Biochemist: The target is a HicA family toxin from a Haloferacales type II toxin-antitoxin system, possibly just one domain: MSGPPRDFSGREIVSVLSSFGYRKDRQRGSHAIMKYTNPDTNEVRTVTVPLHDRVKIGTLQSIAEQCGADDFDAWCRWIDEHR

The starting binder is an antibody Fv, numbered sequentially along each chain: VH: QVQLPESGPRLVKPSETLSLTCSVSGESISRGNALWTWIRQHPGKGLEWIGNIAYTGFPIYSPSLKTRLTISIDTSKNQFYLRLNSATAADTAVYYCARLVFGKIKGVFVPTGMDVWGQGTTVTVSS VL: DIVMTQSPLSLPVTPGEPASISCRSSQSLVNAIGGNNLDWYLQKPGQSPQLLIYLASNRASGVPDRFSGSGSGTYFTLKISRVEAEDVGVYYCMQSLKLPLTFGQGTKVEIK

How does it sit?

Structural biologist: Every structure and change in binding here is a prediction, not a measurement. Binder residues carry VH or VL; the others are the target's. In CDR-H3, VH Phe102, VH Val108 and VH Phe109 cover a hydrophobic patch of Phe20, Tyr22, Tyr36, Trp75 and Trp78. CDR-H1 meets Tyr36 and Pro39, CDR-H2 reaches Ser18, Ser19 and Arg23, and VL lies against the helix bearing Arg77 and Glu81. Each mutant is made from and compared with the reference, the best design so far.

Biochemist: What does VL Leu97Arg do in CDR-L3?

Structural biologist: It gives a predicted loss. Arginine keeps leucine's contact with Glu81 and adds a salt bridge, and VH Tyr55 reaches Gly21. However, VH Gly32 loses its backbone hydrogen bond to Tyr36. These contacts don't clearly explain the result.

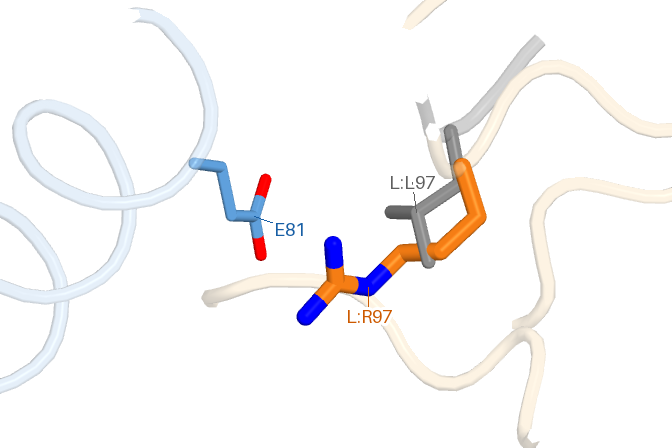
VL Leu97Arg beside target Glu81, with the old side chain gray, the new one orange and the target blue. These views use one predicted model apiece and draw its polar contacts as dashes; the text follows the consensus of the predictions, so the two can differ.

Biochemist: And VH Thr56Val with VH Phe58Met, in CDR-H2?

Structural biologist: That mutant is predicted to bind far worse. In the reference, threonine rests against Arg23 and the phenylalanine ring against Ser18 and Ser19. The mutant cannot be placed reliably, so its contacts are unknown.

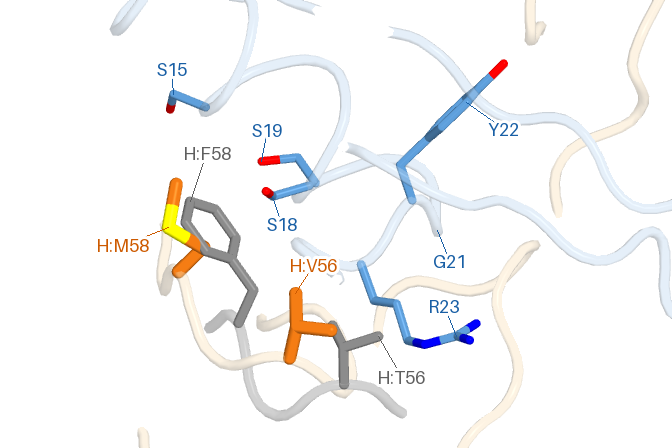
VH Thr56Val and VH Phe58Met near target Ser18, Ser19 and Arg23.

Biochemist: What about VH Gly32Ile with VH Gly107His?

Structural biologist: A large predicted loss, with no dependable binding position. VH Gly32 bonds to Tyr36 through its backbone, while VH Gly107 skims Cys67, Gly68, Ala69 and Trp75. Either site may lack room for a side chain.

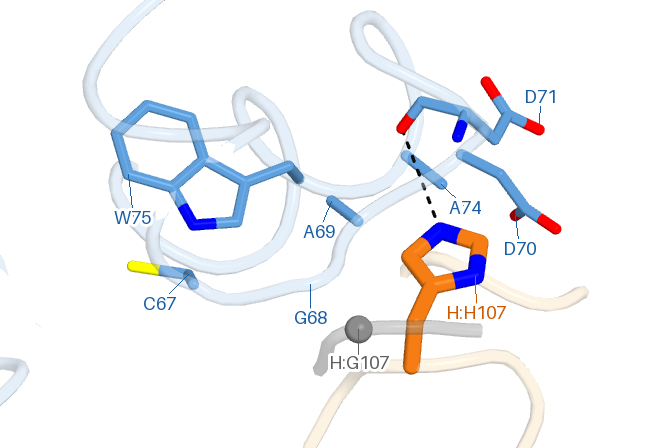
VH Gly107His near target Cys67, Gly68, Ala69 and Trp75.

Biochemist: How do VH Leu35Thr, VH Ala54Tyr and VL Asn31Arg fare together?

Structural biologist: The mutant is far inferior by the score. All three original residues only graze the target. Tyrosine now meets Ser19 and Phe20 and hydrogen-bonds to His82, arginine pairs with Glu81, and threonine finds no lasting contact. But the Fv shifts, giving up contacts with Pro39 and Arg23, which may outweigh those additions.

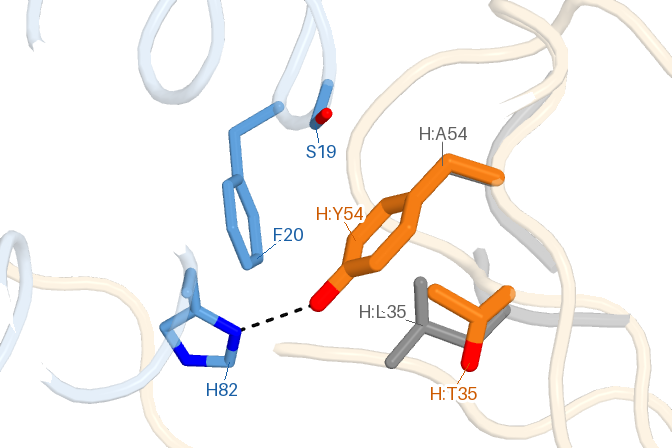
VH Ala54Tyr and VH Leu35Thr near target Ser19, Phe20 and His82, with the old binder overlaid on the new pose.

Biochemist: Take VH Phe58Ser with VH Lys106Tyr.

Structural biologist: Predicted binding is much worse, and the placement is uncertain. The swaps remove the ring covering Ser18 and Ser19 and a positive charge near Asp70. Either could matter.

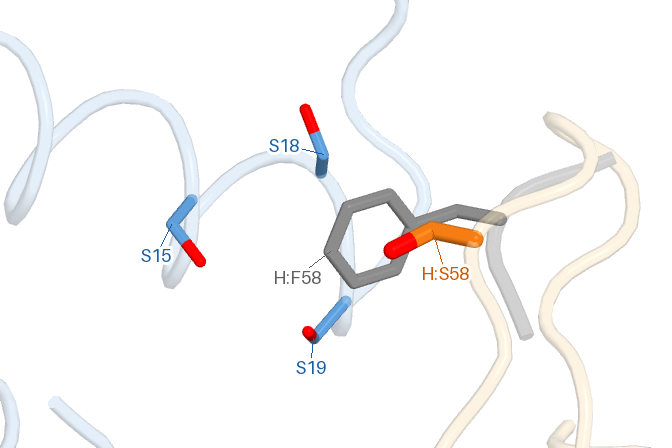
VH Phe58Ser beside target Ser15, Ser18 and Ser19.

Biochemist: What happens with VH Phe102Trp alone?

Structural biologist: There is a large predicted loss. Tryptophan still lies against Phe20, while VH Lys106 reaches Asp70 and the VH Gly32 bond to Tyr36 disappears. The bigger ring may fit poorly, though the contacts hardly explain such a drop.

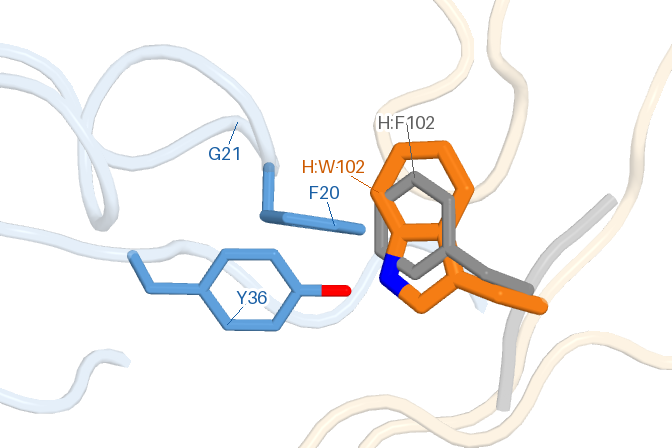
VH Phe102Trp beside target Phe20, Gly21 and Tyr36.

Biochemist: And VL Lys98Arg, in CDR-L3?

Structural biologist: It is predicted to bind better and becomes the reference. Lysine has no consistent partner, whereas arginine brushes Asp80 and Glu81. Its broader charged group plausibly suits this acidic stretch of helix.

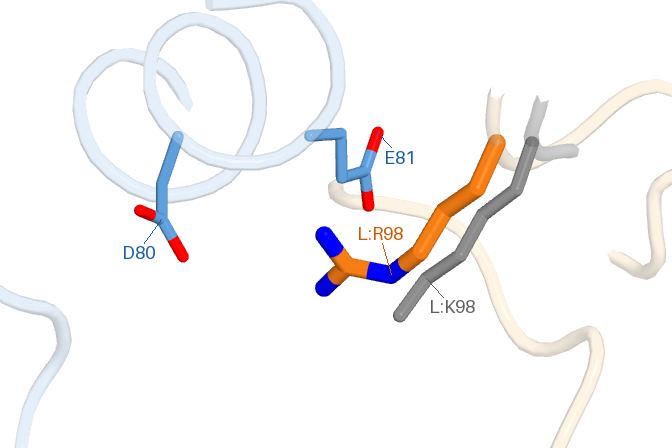
VL Lys98Arg near target Asp80 and Glu81.

Biochemist: What comes of VH Asn33Gly, VH Val108Ile and VL Leu97Arg?

Structural biologist: A predicted gain, and all three carry forward. Isoleucine extends valine's hydrophobic contact with Trp75 and Trp78 to Ala74, and arginine forms a salt bridge with Glu81. Glycine mostly releases Pro39, which VH Arg31 takes up while pairing with Asp40. VH Lys106 pairs with Asp70, although hydrogen bonds to Tyr36 and Cys67 go. No single swap earns the credit, and VL Leu97Arg alone was a predicted loss earlier.

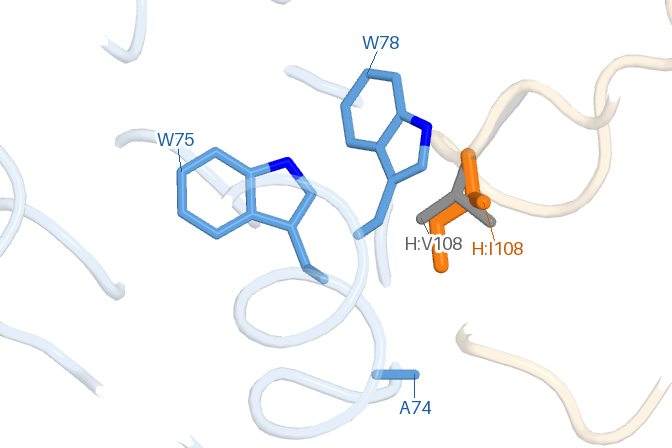
VH Val108Ile beside target Ala74, Trp75 and Trp78.

Biochemist: How about VH Ala54Val with VH Lys104Leu?

Structural biologist: This mutant is superior by the score and takes over as the reference. Valine settles against Gly21, which alanine only grazes. Leucine keeps lysine's contact with Tyr36 without putting a positive charge near Arg45. Closer packing and less repulsion could both help, even though VH Thr56 slips off Arg23.

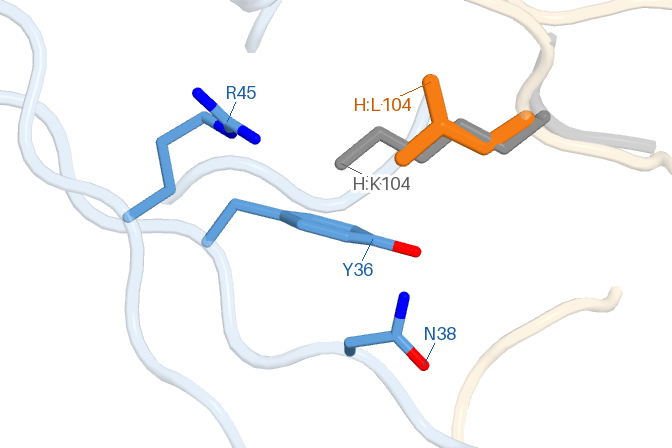
VH Lys104Leu near target Tyr36, Asn38 and Arg45.

Biochemist: Consider VH Thr56Ala, VH Lys106Glu and VH Ile108Val.

Structural biologist: Together they bring a large predicted loss. Alanine drops threonine's faint contacts, and valine no longer reaches Ala74. Glutamate breaks the salt bridge with Asp70 and puts one acid near another, which is probably unfavorable.

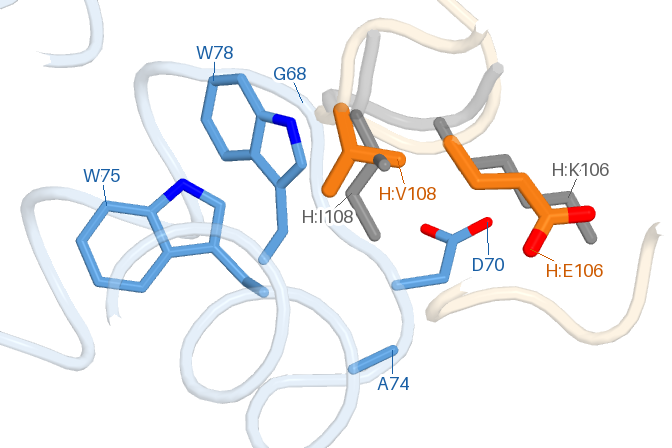
VH Ile108Val and VH Lys106Glu near target Asp70, Ala74, Trp75 and Trp78.

Biochemist: And VH Thr56Asp with VH Phe102Thr?

Structural biologist: Far inferior by the score. Aspartate finds no stable partner, and the small threonine scarcely reaches Phe20. The Asp70 salt bridge, the Ala74 contact and the VH Phe109 backbone bond to Trp78 also go, suggesting that CDR-H3 loosens.

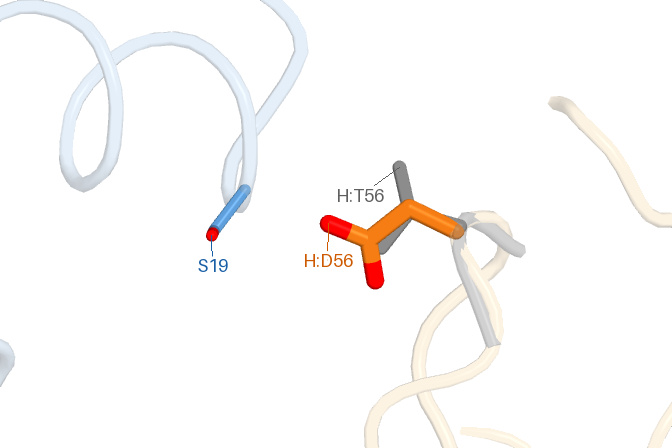
VH Thr56Asp near target Ser19, with the old binder overlaid on the new pose.

Biochemist: What do VH Val54Asn and VL Ala32Arg do?

Structural biologist: That mutant is predicted to bind worse. Asparagine abandons Gly21. In CDR-L1, arginine still touches Arg77 and Trp78, but trades alanine's backbone hydrogen bonds to Arg77 and Glu81 for a Glu81 salt bridge, bringing like charge near Arg77. The Fv shifts, and VH Phe58 and VH Ile60 leave Ser19.

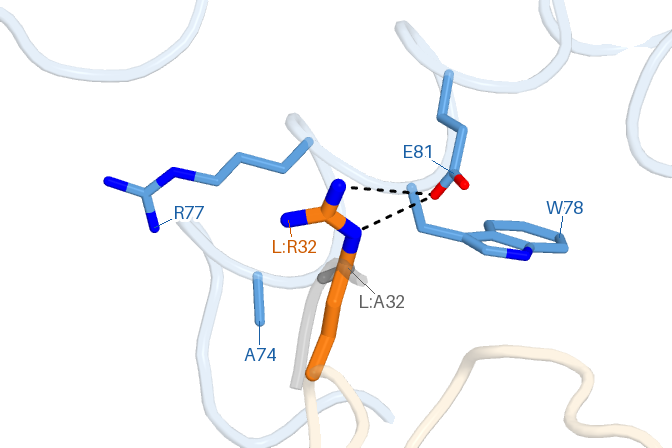
VL Ala32Arg beside target Arg77, Trp78 and Glu81.

Biochemist: What about VH Val54Thr with VH Phe58Tyr?

Structural biologist: Predicted binding is essentially unchanged, so the reference stays. Threonine keeps Gly21 and adds Ser19 and Phe20, tyrosine holds Ser18 and Ser19 but loses Ser15, and VH Thr56 regains Arg23. Both swaps roughly preserve shape, which may be why they are tolerated.

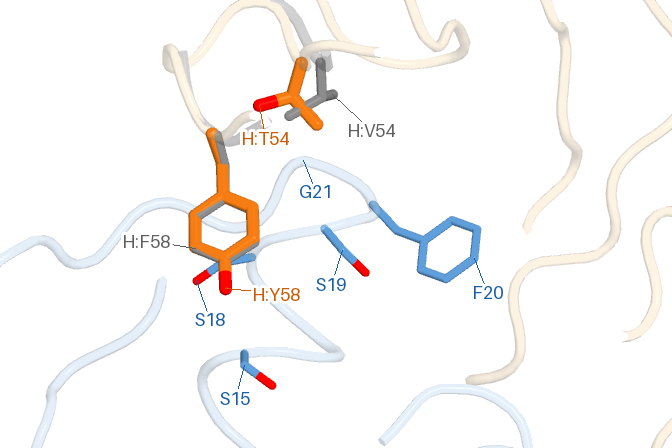
VH Val54Thr and VH Phe58Tyr along target Ser15, Ser18, Ser19, Phe20 and Gly21.

Biochemist: And VH Leu35Phe, VH Val54Ala and VH Phe58His?

Structural biologist: The predicted loss is large. The new phenylalanine presses on Ser19 and Phe20, which leucine only brushes, and alanine trades Gly21 for Ser19. But the smaller, more polar histidine loses hold of Ser15, Ser18 and Ser19, and bonds to Asp70 and Arg77 disappear elsewhere.

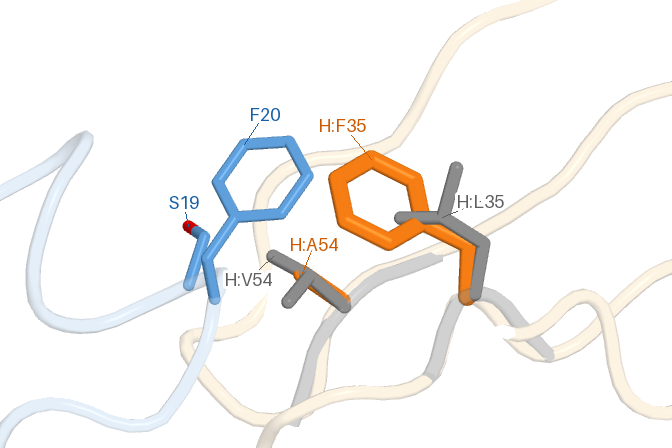
VH Val54Ala and VH Leu35Phe near target Ser19 and Phe20, with the old binder overlaid on the new pose.

Biochemist: How does VH Phe102Asn with VH Phe109Val fare?

Structural biologist: It is predicted to bind much worse. Asparagine replaces ring packing against Phe20 with a hydrogen bond to its backbone. Valine keeps Phe20 and Trp78 but loses Tyr22, Tyr36 and the backbone bond to Trp78. The aromatic patch is probably left poorly covered.

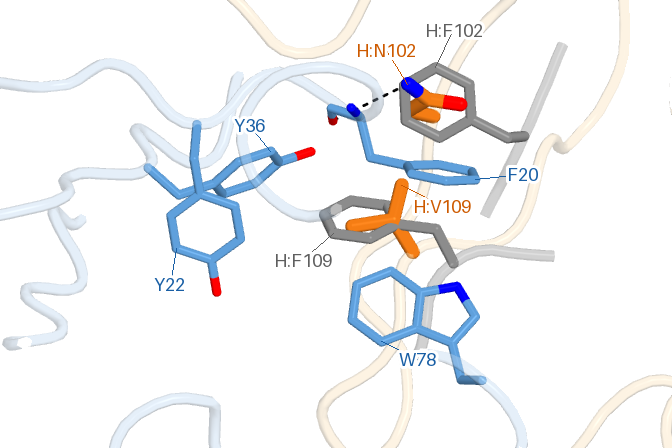
VH Phe102Asn and VH Phe109Val near target Phe20, Tyr22, Tyr36 and Trp78.

Biochemist: And VH Phe102Asn with VH Phe109Pro?

Structural biologist: Also a large predicted loss. Asparagine still touches Phe20. Proline, like valine, reaches only Phe20 and Trp78, and it has no backbone NH to donate a hydrogen bond. The Asp70 salt bridge goes too.

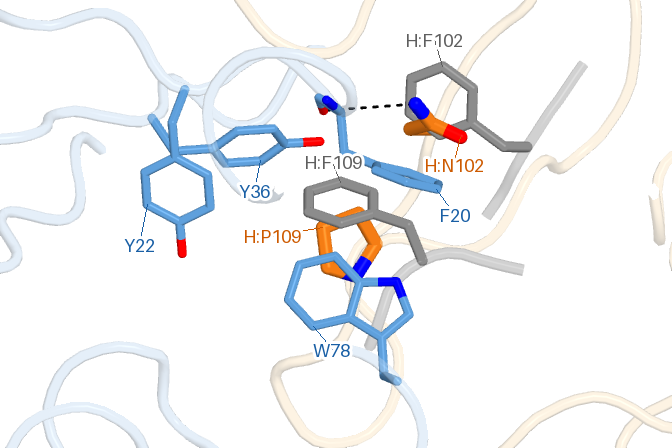
VH Phe102Asn and VH Phe109Pro near target Phe20, Tyr22, Tyr36 and Trp78.

Biochemist: What does VH Gly107Leu do on its own?

Structural biologist: The mutant is far inferior by the score. Leucine presses against Gly68 and Ala69, which glycine merely skims, but VH Leu104 loses Tyr36 and VH Lys106 loses Asp70. The loop seems to need glycine's small size or flexibility, consistent with the earlier histidine mutant.

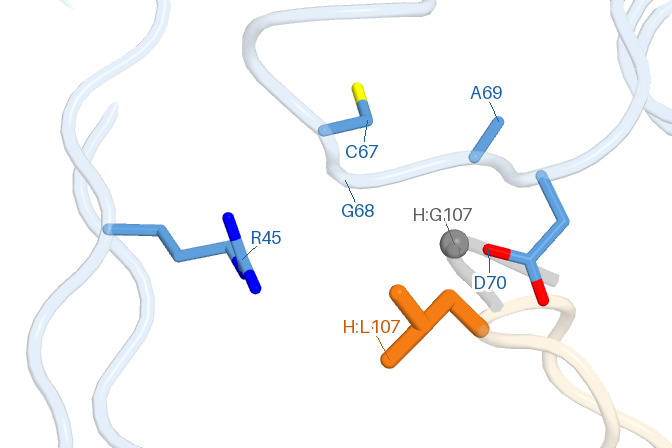
VH Gly107Leu beside target Cys67, Gly68, Ala69 and Asp70.

Biochemist: And VH Arg31Val with VH Phe109Arg?

Structural biologist: Predicted binding falls sharply, with no trustworthy placement. The swaps remove the arginine lying against Pro39 and the ring spanning Phe20, Tyr22, Tyr36 and Trp78. A charge probably suits that patch badly, though neither swap is isolated.

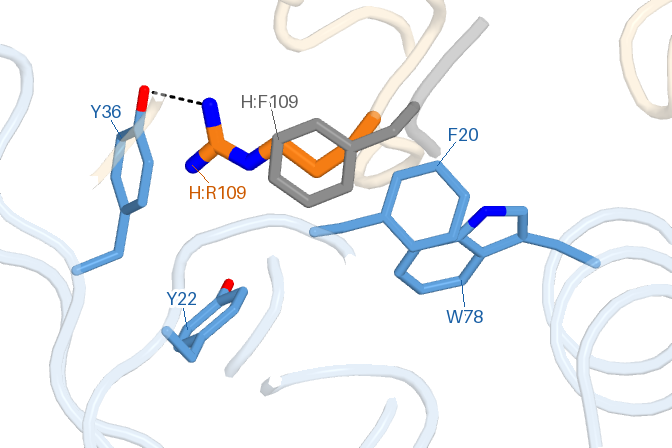
VH Phe109Arg near target Phe20, Tyr22, Tyr36 and Trp78.

Biochemist: Which design is best overall?

Structural biologist: The one combining VH Asn33Gly, VH Ala54Val, VH Lys104Leu, VH Val108Ile, VL Leu97Arg and VL Lys98Arg. It is predicted to bind far better than the start, with a confidently modelled interface: VH: QVQLPESGPRLVKPSETLSLTCSVSGESISRGGALWTWIRQHPGKGLEWIGNIVYTGFPIYSPSLKTRLTISIDTSKNQFYLRLNSATAADTAVYYCARLVFGLIKGIFVPTGMDVWGQGTTVTVSS VL: DIVMTQSPLSLPVTPGEPASISCRSSQSLVNAIGGNNLDWYLQKPGQSPQLLIYLASNRASGVPDRFSGSGSGTYFTLKISRVEAEDVGVYYCMQSRRLPLTFGQGTKVEIK

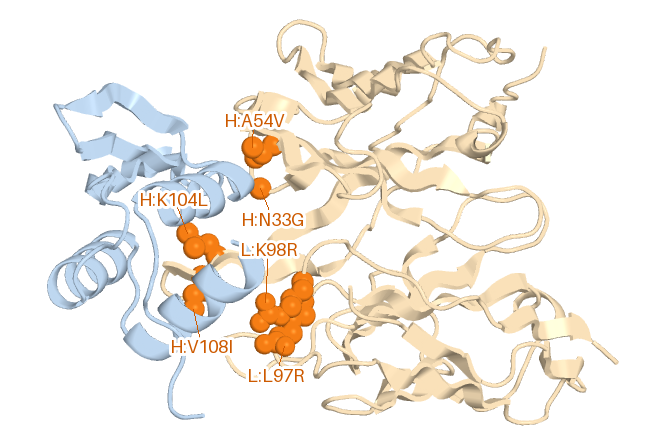
The final complex, with the target pale blue, the binder pale orange and the changed side chains as orange spheres.

Biochemist: So what does this target want from a binder?

Structural biologist: The predictions favor a hydrophobic center: VH Phe102 against Phe20, VH Phe109 across the aromatic patch, VH Ile108 over Ala74, Trp75 and Trp78, and an uncharged VH Leu104 against Tyr36. Around it they favor positive charges facing acids, with VH Lys106 at Asp70, VL Arg97 at Glu81 and VL Arg98 at Asp80. CDR-H2 suits valine or threonine at VH 54 and phenylalanine or tyrosine at VH 58, while a small VL Ala32 keeps its backbone bonds to Arg77 and Glu81. Many of these preferences rest on combined swaps.

The predictions disfavor bulk at VH 107, tryptophan at VH 102, removing the central aromatic rings, and like charges near Arg45, Asp70 or Arg77. They also warn against adding a contact at the cost of those already holding the loops in place.